# Mutating a minibinder against a RES family NAD+ phosphorylase

The starting design was a 73-residue minibinder that laid three helices against a bacterial RES family NAD+ phosphorylase.

Target sequence: MGASDRTLVHRAGRYYRVADPWWDDPLNPSFASRNGGRWNPPGISVLYLSGSVEVARANVDRLFVGLPYGPEDLDSAACPILVEVVIPPDEYVDAVTGEGLNRLGLPKSYPLDAGGRIVPHSACRPIGLAAYEDGEPGIACRSAAPGANGEELVWFALPERAIPPRGQARSFDEWFWGS

Starting binder: MKFEIDEEAKKKIDEVLKSFKENPDINKFISLRNQFIVLLRLVLALAKEQGKEVDLEKVEKYLRKKMKEKLSE

Predicted starting complex, target first:
Amino acid sequence: MGASDRTLVHRAGRYYRVADPWWDDPLNPSFASRNGGRWNPPGISVLYLSGSVEVARANVDRLFVGLPYGPEDLDSAACPILVEVVIPPDEYVDAVTGEGLNRLGLPKSYPLDAGGRIVPHSACRPIGLAAYEDGEPGIACRSAAPGANGEELVWFALPERAIPPRGQARSFDEWFWGS
Amino acid sequence: MKFEIDEEAKKKIDEVLKSFKENPDINKFISLRNQFIVLLRLVLALAKEQGKEVDLEKVEKYLRKKMKEKLSE
């Protein structure tokens, strides 16, 4: 699948980064790429950004499914902060629409396959690597969080690309609990 | 009456510790401080069920020991 075979979508504006409260630079893409992610193998610098606070909350809730404890059992001061990021206008690989997903060789039911199972990272990583190597700015995709009905932005830290402007940060009490 | 960490409490503590080890995403999210707090709150809840007082120093020492053991595995 070459660059001409991809569908692109326009994205810009306010996105959100869930970051460790102790990091000096929450927008350093090297931290996000150490073990790889859904769309990148290890060794590629990427920022995974939530399209809304609701998507960020859903991602946290998902972590605790099936565990004998929940977010209410934590000390909020030691929980991640939410950092606003202003993304300049650009054209991103379309992993949001049925047509875009089909062009990438992914099921239109993404993030689920036809059997209702989560599409594995192994299906997504080659797509992301090829897009990165072709110089795409990133991938706009559906959130994998259940019931969020939102998007994430996979932002590629291409050589010499400027890190997006940082906005306000919110504590876990503010962004997750609404205090 | 002081609460004692009996075999049932040890099983519940071990279950929580196992959940941290087996779920890498939760480990990235939950700091060591919060892992300790989750365990401490579990013990406090068990003591409350029994109507017993907690020796915090003794419990914290036990929990720190258990966490160190799991980190070295």
């Amino acid at each position: 699948m070459g660059a001409s075979d991809r569908t692109l979508v326009h994205r810009a504006g306010r996105y959100y980064r869930v970051a460790d409260p102790w990091w000096d630079d929450p927008l350093n893409p090297s931290f996000a790429s150490r073990n790889g992610g859904r769309w990148n193998p290890p060794g590629i610098s990427v920022l995974y950004l939530s399209g809304s606070v609701e998507v960020a909350r859903a991602n946290v809730d998902r972590l605790f499914v099936g565990l004998p404890y929940g977010p209410e059992d934590l000390d909020s001061a030691a929980c991640p902060i939410l950092v606003e990021v202003v993304i300049p206008p650009d054209e991103y690989v379309d992993a949001v629409t049925g047509e875009g997903l089909n062009r990438l060789g992914l099921p239109k039911s993404y993030p689920l396959d036809a059997g209702g199972r989560i599409v594995p990272h192994s299906a997504c990583r080659p797509i992301g690597l090829a897009a990165y190597e072709d110089g795409e700015p990133g991938i706009a995709c559906r959130s994998a969080a259940p019931g969020a009905n939102g998007e994430e932005l996979v932002w590629f830290a291409l050589p010499e690309r400027a890190i997006p402007p940082r906005g306000q940060a919110r504590s876990f009490d503010e962004w997750f609990w609404g205090s | 009456m002081k609460f004692e960490i009996d075999e049932e409490a040890k099983k519940k503590i071990d279950e929580v510790l196992k959940s941290f080890k087996e779920n890498p995403d939760i480990n990235k999210f939950i700091s060591l401080r919060n892992q300790f707090i989750v365990l401490l709150r579990l013990v406090l809840a068990l003591a409350k069920e029994q109507g017993k007082e907690v020796d915090l120093e003794k419990v914290e020492k036990y929990l720190r020991k258990k966490m160190k053991e799991k980190l070295s595995e």

On the binder, helix 1 gathered V16, S19 and F20 around target Y69. Helix 2 set I26 and F29 on a hydrophobic patch around target L63 and F64, while helix 3 followed the acidic stretch from target E72 to D75. All structures and outcomes here are computed predictions, untested by experiment. Each mutant was compared with the baseline, meaning the best design up to that point, and all mutations were in the binder.

## The hydrophobic patch and its acidic border

The first mutant, F29→Y with R41→N, scored far below the baseline. F29 had nestled among target V60, L63, F64, P80 and F172, and R41 had hydrogen-bonded to the backbone of target E72 and D73. No reliable binding arrangement emerged. Burying a hydroxyl may have been costly, or asparagine may have been too short to replace arginine.

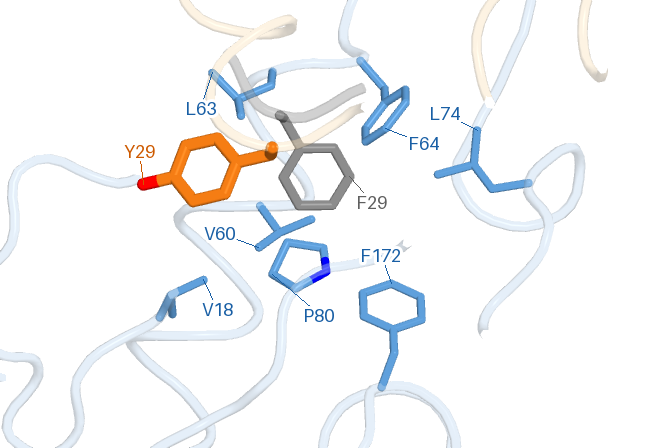
F29→Y near target V60, L63, F64 and P80, with the old side chain gray, the new one orange and target residues blue. Only one of the repeated predictions is pictured each time, with dashes for its possible hydrogen bonds; some don't hold up in repeat predictions, and the text doesn't count them.

Together, S19→T, F20→Y, R33→Q and R41→Q were expected to reduce affinity sharply. S19 and F20 had held target Y69, and R33 had formed a salt bridge with target D75. The mutant could not be placed with confidence. Removing two positive charges beside an acidic surface was one plausible cause.

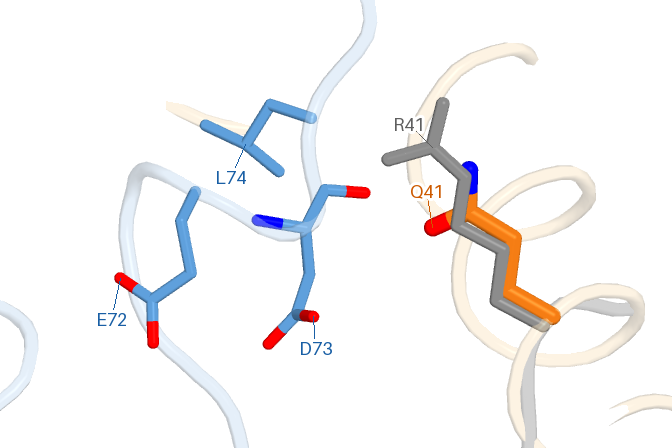
R41→Q, overlaid on the earlier pose, beside target E72, D73 and L74.

With N23→H and I26→L, the design scored above the baseline and replaced it. Position 23 only grazed target L67, before and after. Leucine at 26 kept target L63 and F64 but traded L67 for Y69, perhaps because its branching suited the patch better. Binder R41 gained packing on target D73, while binder S19, I30 and V38 each lost some packing, so the contacts gave no simple explanation.

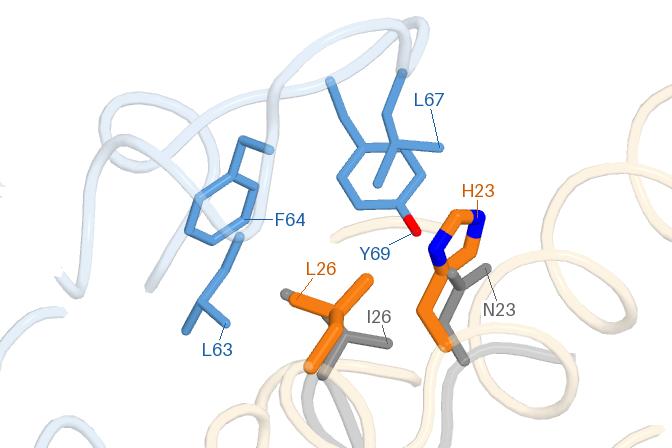
I26→L and N23→H with target L63, F64, L67 and Y69.

## Around target Y69 and the D73–D75 backbone

The pair I30→L and I37→S was expected to enhance affinity, and both were carried forward. I30 had rested on target L74, whereas leucine only brushed target Y69 and L74. I37 had leaned against the charged target D75, and serine instead hydrogen-bonded to the backbone of target D73. A small polar group probably suited this spot, although neither mutation was tested alone. Binder N34 also lost a hydrogen bond to the backbone of target A78.

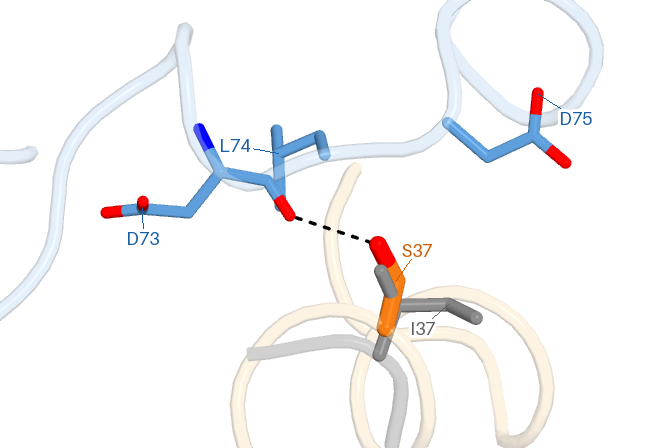
I37→S beside target D73, L74 and D75.

A mutant carrying V16→L, F20→T, K28→F and N34→R scored well below this new baseline. V16 and F20 had flanked target Y69, K28 had hydrogen-bonded to the backbone of target V18, and N34 to that of target D75. Losing an aromatic ring and crowding position 34 could both have mattered, but the new complex was too uncertain to tell.

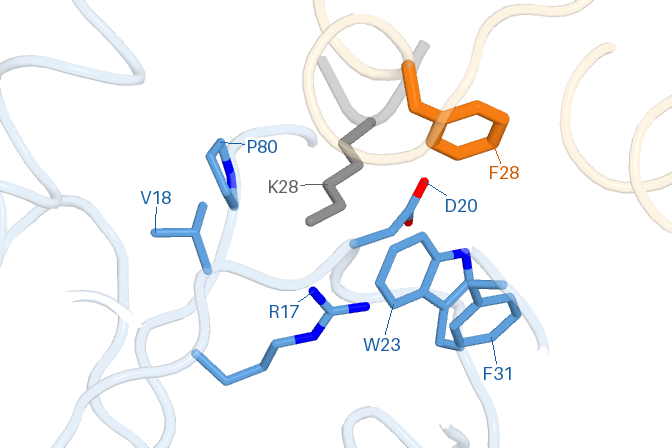
K28→F near target R17, V18, D20 and W23.

L26→K plus S37→R brought a large expected reduction in affinity. Lysine still touched target L63 and reached L67, but gave up F64. Arginine kept the hydrogen bond to the target D73 backbone and spread over D73, L74 and D75. Binder R41 gained a salt bridge with target D73 while losing its bond to target E72. Placing a charge on the hydrophobic patch may have outweighed the added contacts.

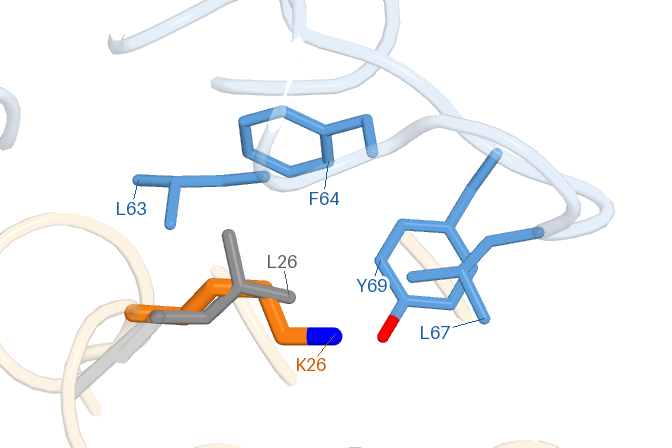
L26→K among target L63, F64, L67 and Y69.

Changing helix 3 with N34→I, S37→E, L40→I and R41→E put the score far below the baseline. N34, S37 and R41 had all hydrogen-bonded to the target backbone, whereas L40 had no consistent partner. No dependable fit was found. Isoleucine lacks a hydrogen-bonding side chain, and the new glutamates were probably repelled by the acidic stretch.

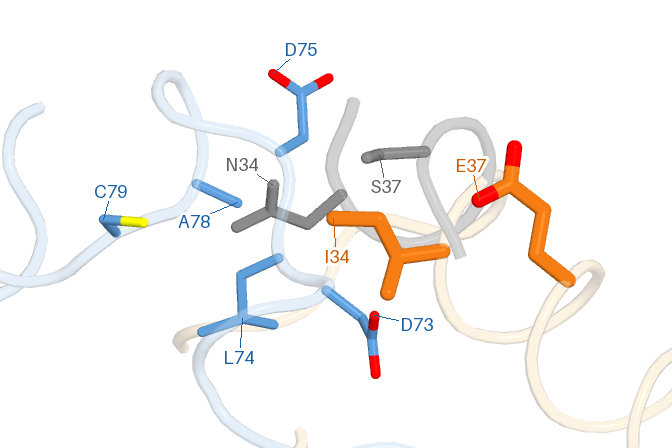
N34→I and S37→E along target D73, L74, D75 and A78.

## Helix 2 against target L63 and F64

L26→F with R41→M was expected to reduce affinity greatly. L26 had fitted against target L63 and F64, and R41 had bonded to the target E72 backbone while lying along D73. The mutant's placement was unresolved. The ring may have been too bulky, and methionine offered length without arginine's charge or hydrogen-bond donors.

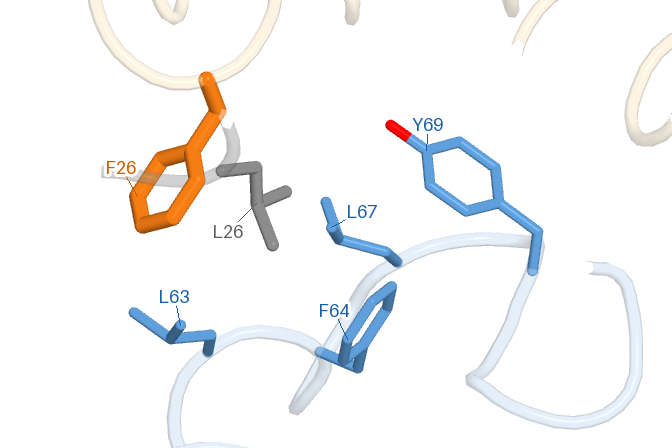
L26→F, superimposed on the earlier pose, with target L63, F64, L67 and Y69.

The combination of S19→H, L26→V, F29→I and R41→K scored far below the baseline. S19 had hydrogen-bonded to target Y69 and R41 to the target E72 backbone, while L26 and F29 had covered the hydrophobic patch. Shrinking both hydrophobic residues to β-branched ones could have left gaps, though there was no trustworthy structure to confirm it.

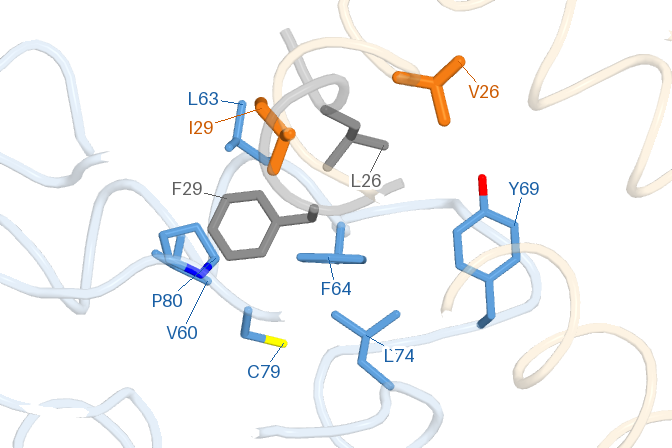
F29→I and L26→V, overlaid on the earlier pose, near target V60, L63, F64 and P80.

For A9→V, L26→K, K28→E and F29→I, predicted affinity dropped steeply. A9 had made no lasting contact. K28 had sat near the like-charged target R17, so glutamate might have eased a repulsion. Any such benefit was apparently swamped, possibly by poorer packing at binder positions 26 and 29, and the new contacts could not be established.

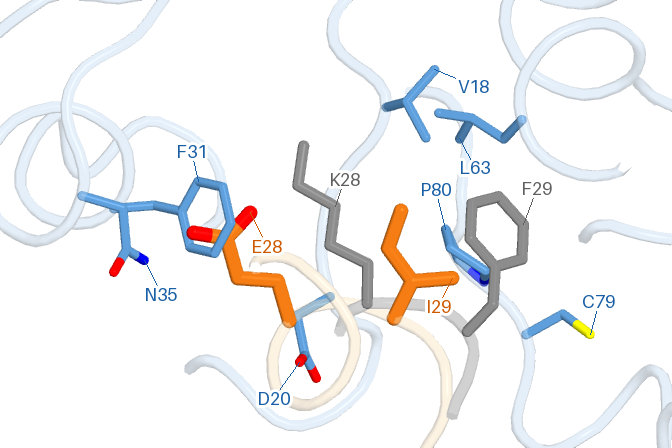
F29→I and K28→E, placed on the earlier pose, near target V18, D20, L63 and P80.

Pairing L26→F with N34→D scored well below the baseline. N34 had touched target L74 and bonded to the backbone of target D75. Aspartate kept roughly the same shape but replaced the amide with a negative charge beside an acidic residue. As with the earlier phenylalanine at 26, no clear binding mode appeared, and the ring's effect could not be separated from that of the accompanying mutation.

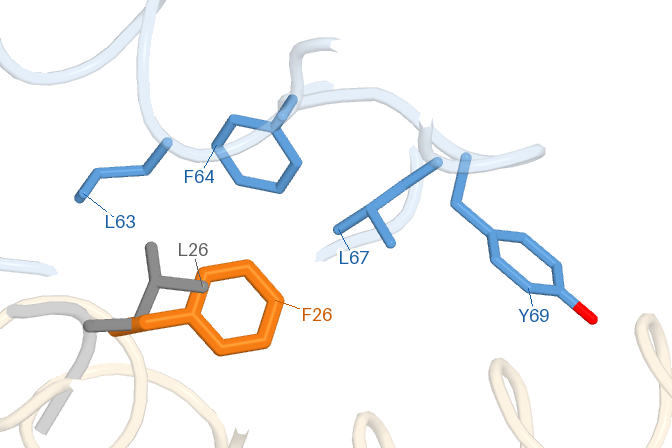
L26→F facing target L63, F64, L67 and Y69.

The set K2→I, K28→I, F29→W and Q35→K was expected to enhance affinity and became the baseline. Positions 2 and 35 had no stable target contact in either form. Isoleucine at 28 gave up the bond to the target V18 backbone but removed the positive charge near target R17. Tryptophan retained target V60, L63, F64, L74 and P80, losing F172. Binder S37 added packing on target L74 and a hydrogen bond to the target D75 backbone. The larger ring, the relieved repulsion or both may have helped.

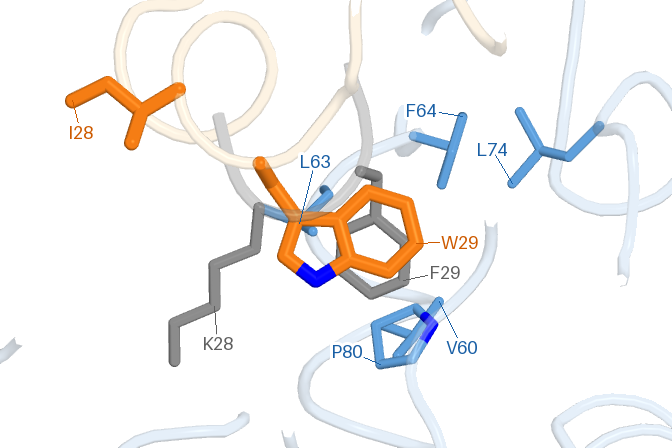
F29→W and K28→I, with the old binder laid onto the new pose, near target V60, L63, F64, L74 and P80.

## The flanks at target Y69 and A78

F20→A together with N34→E scored far below that baseline. Alanine removed the ring that had lain against target Y69, and glutamate put an acid where asparagine had bonded to the target D75 backbone. Either could explain why the binder had no convincing position on the target.

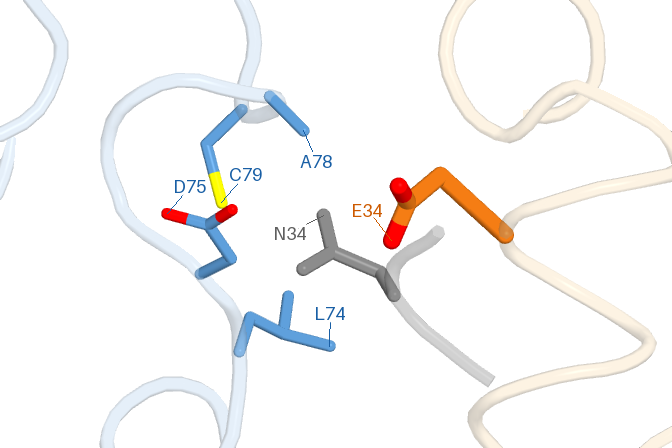
N34→E beside target L74, D75, A78 and C79.

A steep reduction in affinity was expected from F20→P and R33→P. They removed the side chains that had packed against target Y69 and paired with target D75, respectively. Both sites were helical, so proline may also have distorted the fold. The resulting complex was too uncertain to interpret.

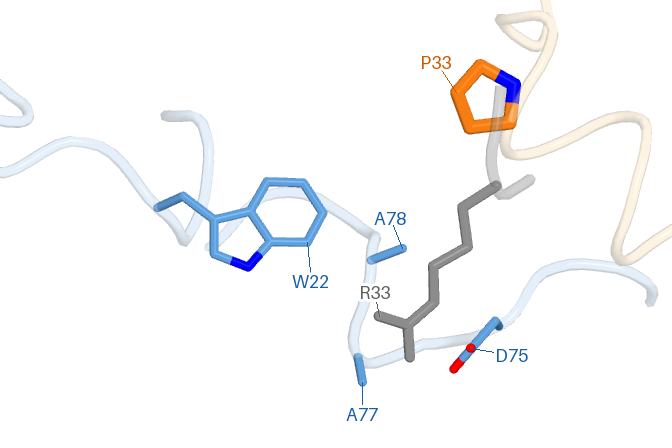
R33→P, superimposed on the earlier pose, near target W22, D75, A77 and A78.

With F20→Y, L26→Y, S31→E and N34→S, the score fell far below the baseline. F20 and L26 had shared target Y69, S31 had only skimmed target A78, and N34 had engaged target L74 and D75. No reliable arrangement was predicted. Extra bulk and hydroxyls on hydrophobic surfaces, another acid and a shorter reach at 34 were all possible causes.

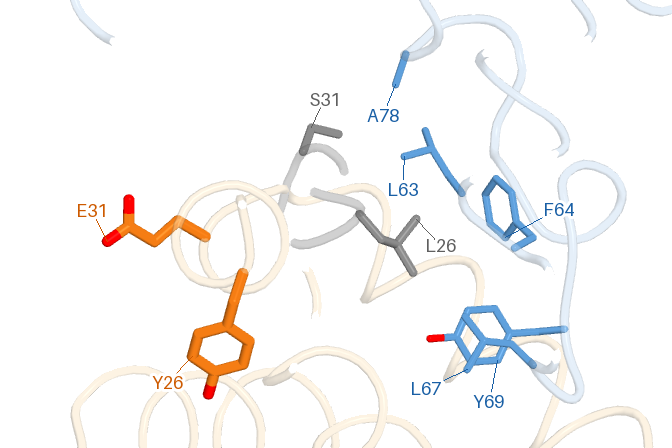
L26→Y and S31→E, overlaid on the earlier pose, with target L63, F64, Y69 and A78.

## The whole interface

The best design carried K2→I, N23→H, I26→L, K28→I, F29→W, I30→L, Q35→K and I37→S. It scored far above the start, with a confidently predicted interface.

Final binder: MIFEIDEEAKKKIDEVLKSFKEHPDLNIWLSLRNKFSVLLRLVLALAKEQGKEVDLEKVEKYLRKKMKEKLSE

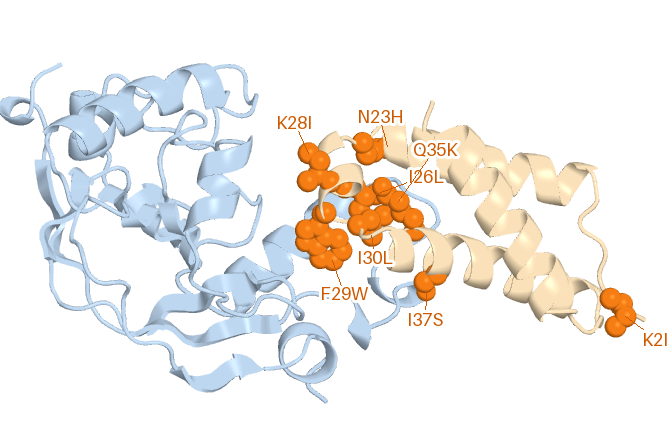
The final complex, with the target pale blue, the binder pale orange and side chains that differ from the start as orange spheres.

The predictions favored a binder with leucine at 26 and tryptophan at 29 on the target's L63/F64 patch, and with its V16, S19, F20 and V38 surrounding target Y69. Along the acidic stretch, they favored binder R33 for the salt bridge, and N34, a small polar S37 and a long R41 for hydrogen bonds to the target backbone.

They disfavored mutants with acids at binder positions 34, 37 or 41, lysine or aromatic rings at 26, isoleucine or tyrosine at 29, or helical prolines. Every mutant that replaced binder F20, N34 or R41 also scored far lower. Because mutations always came in groups, these preferences are inferences from combinations.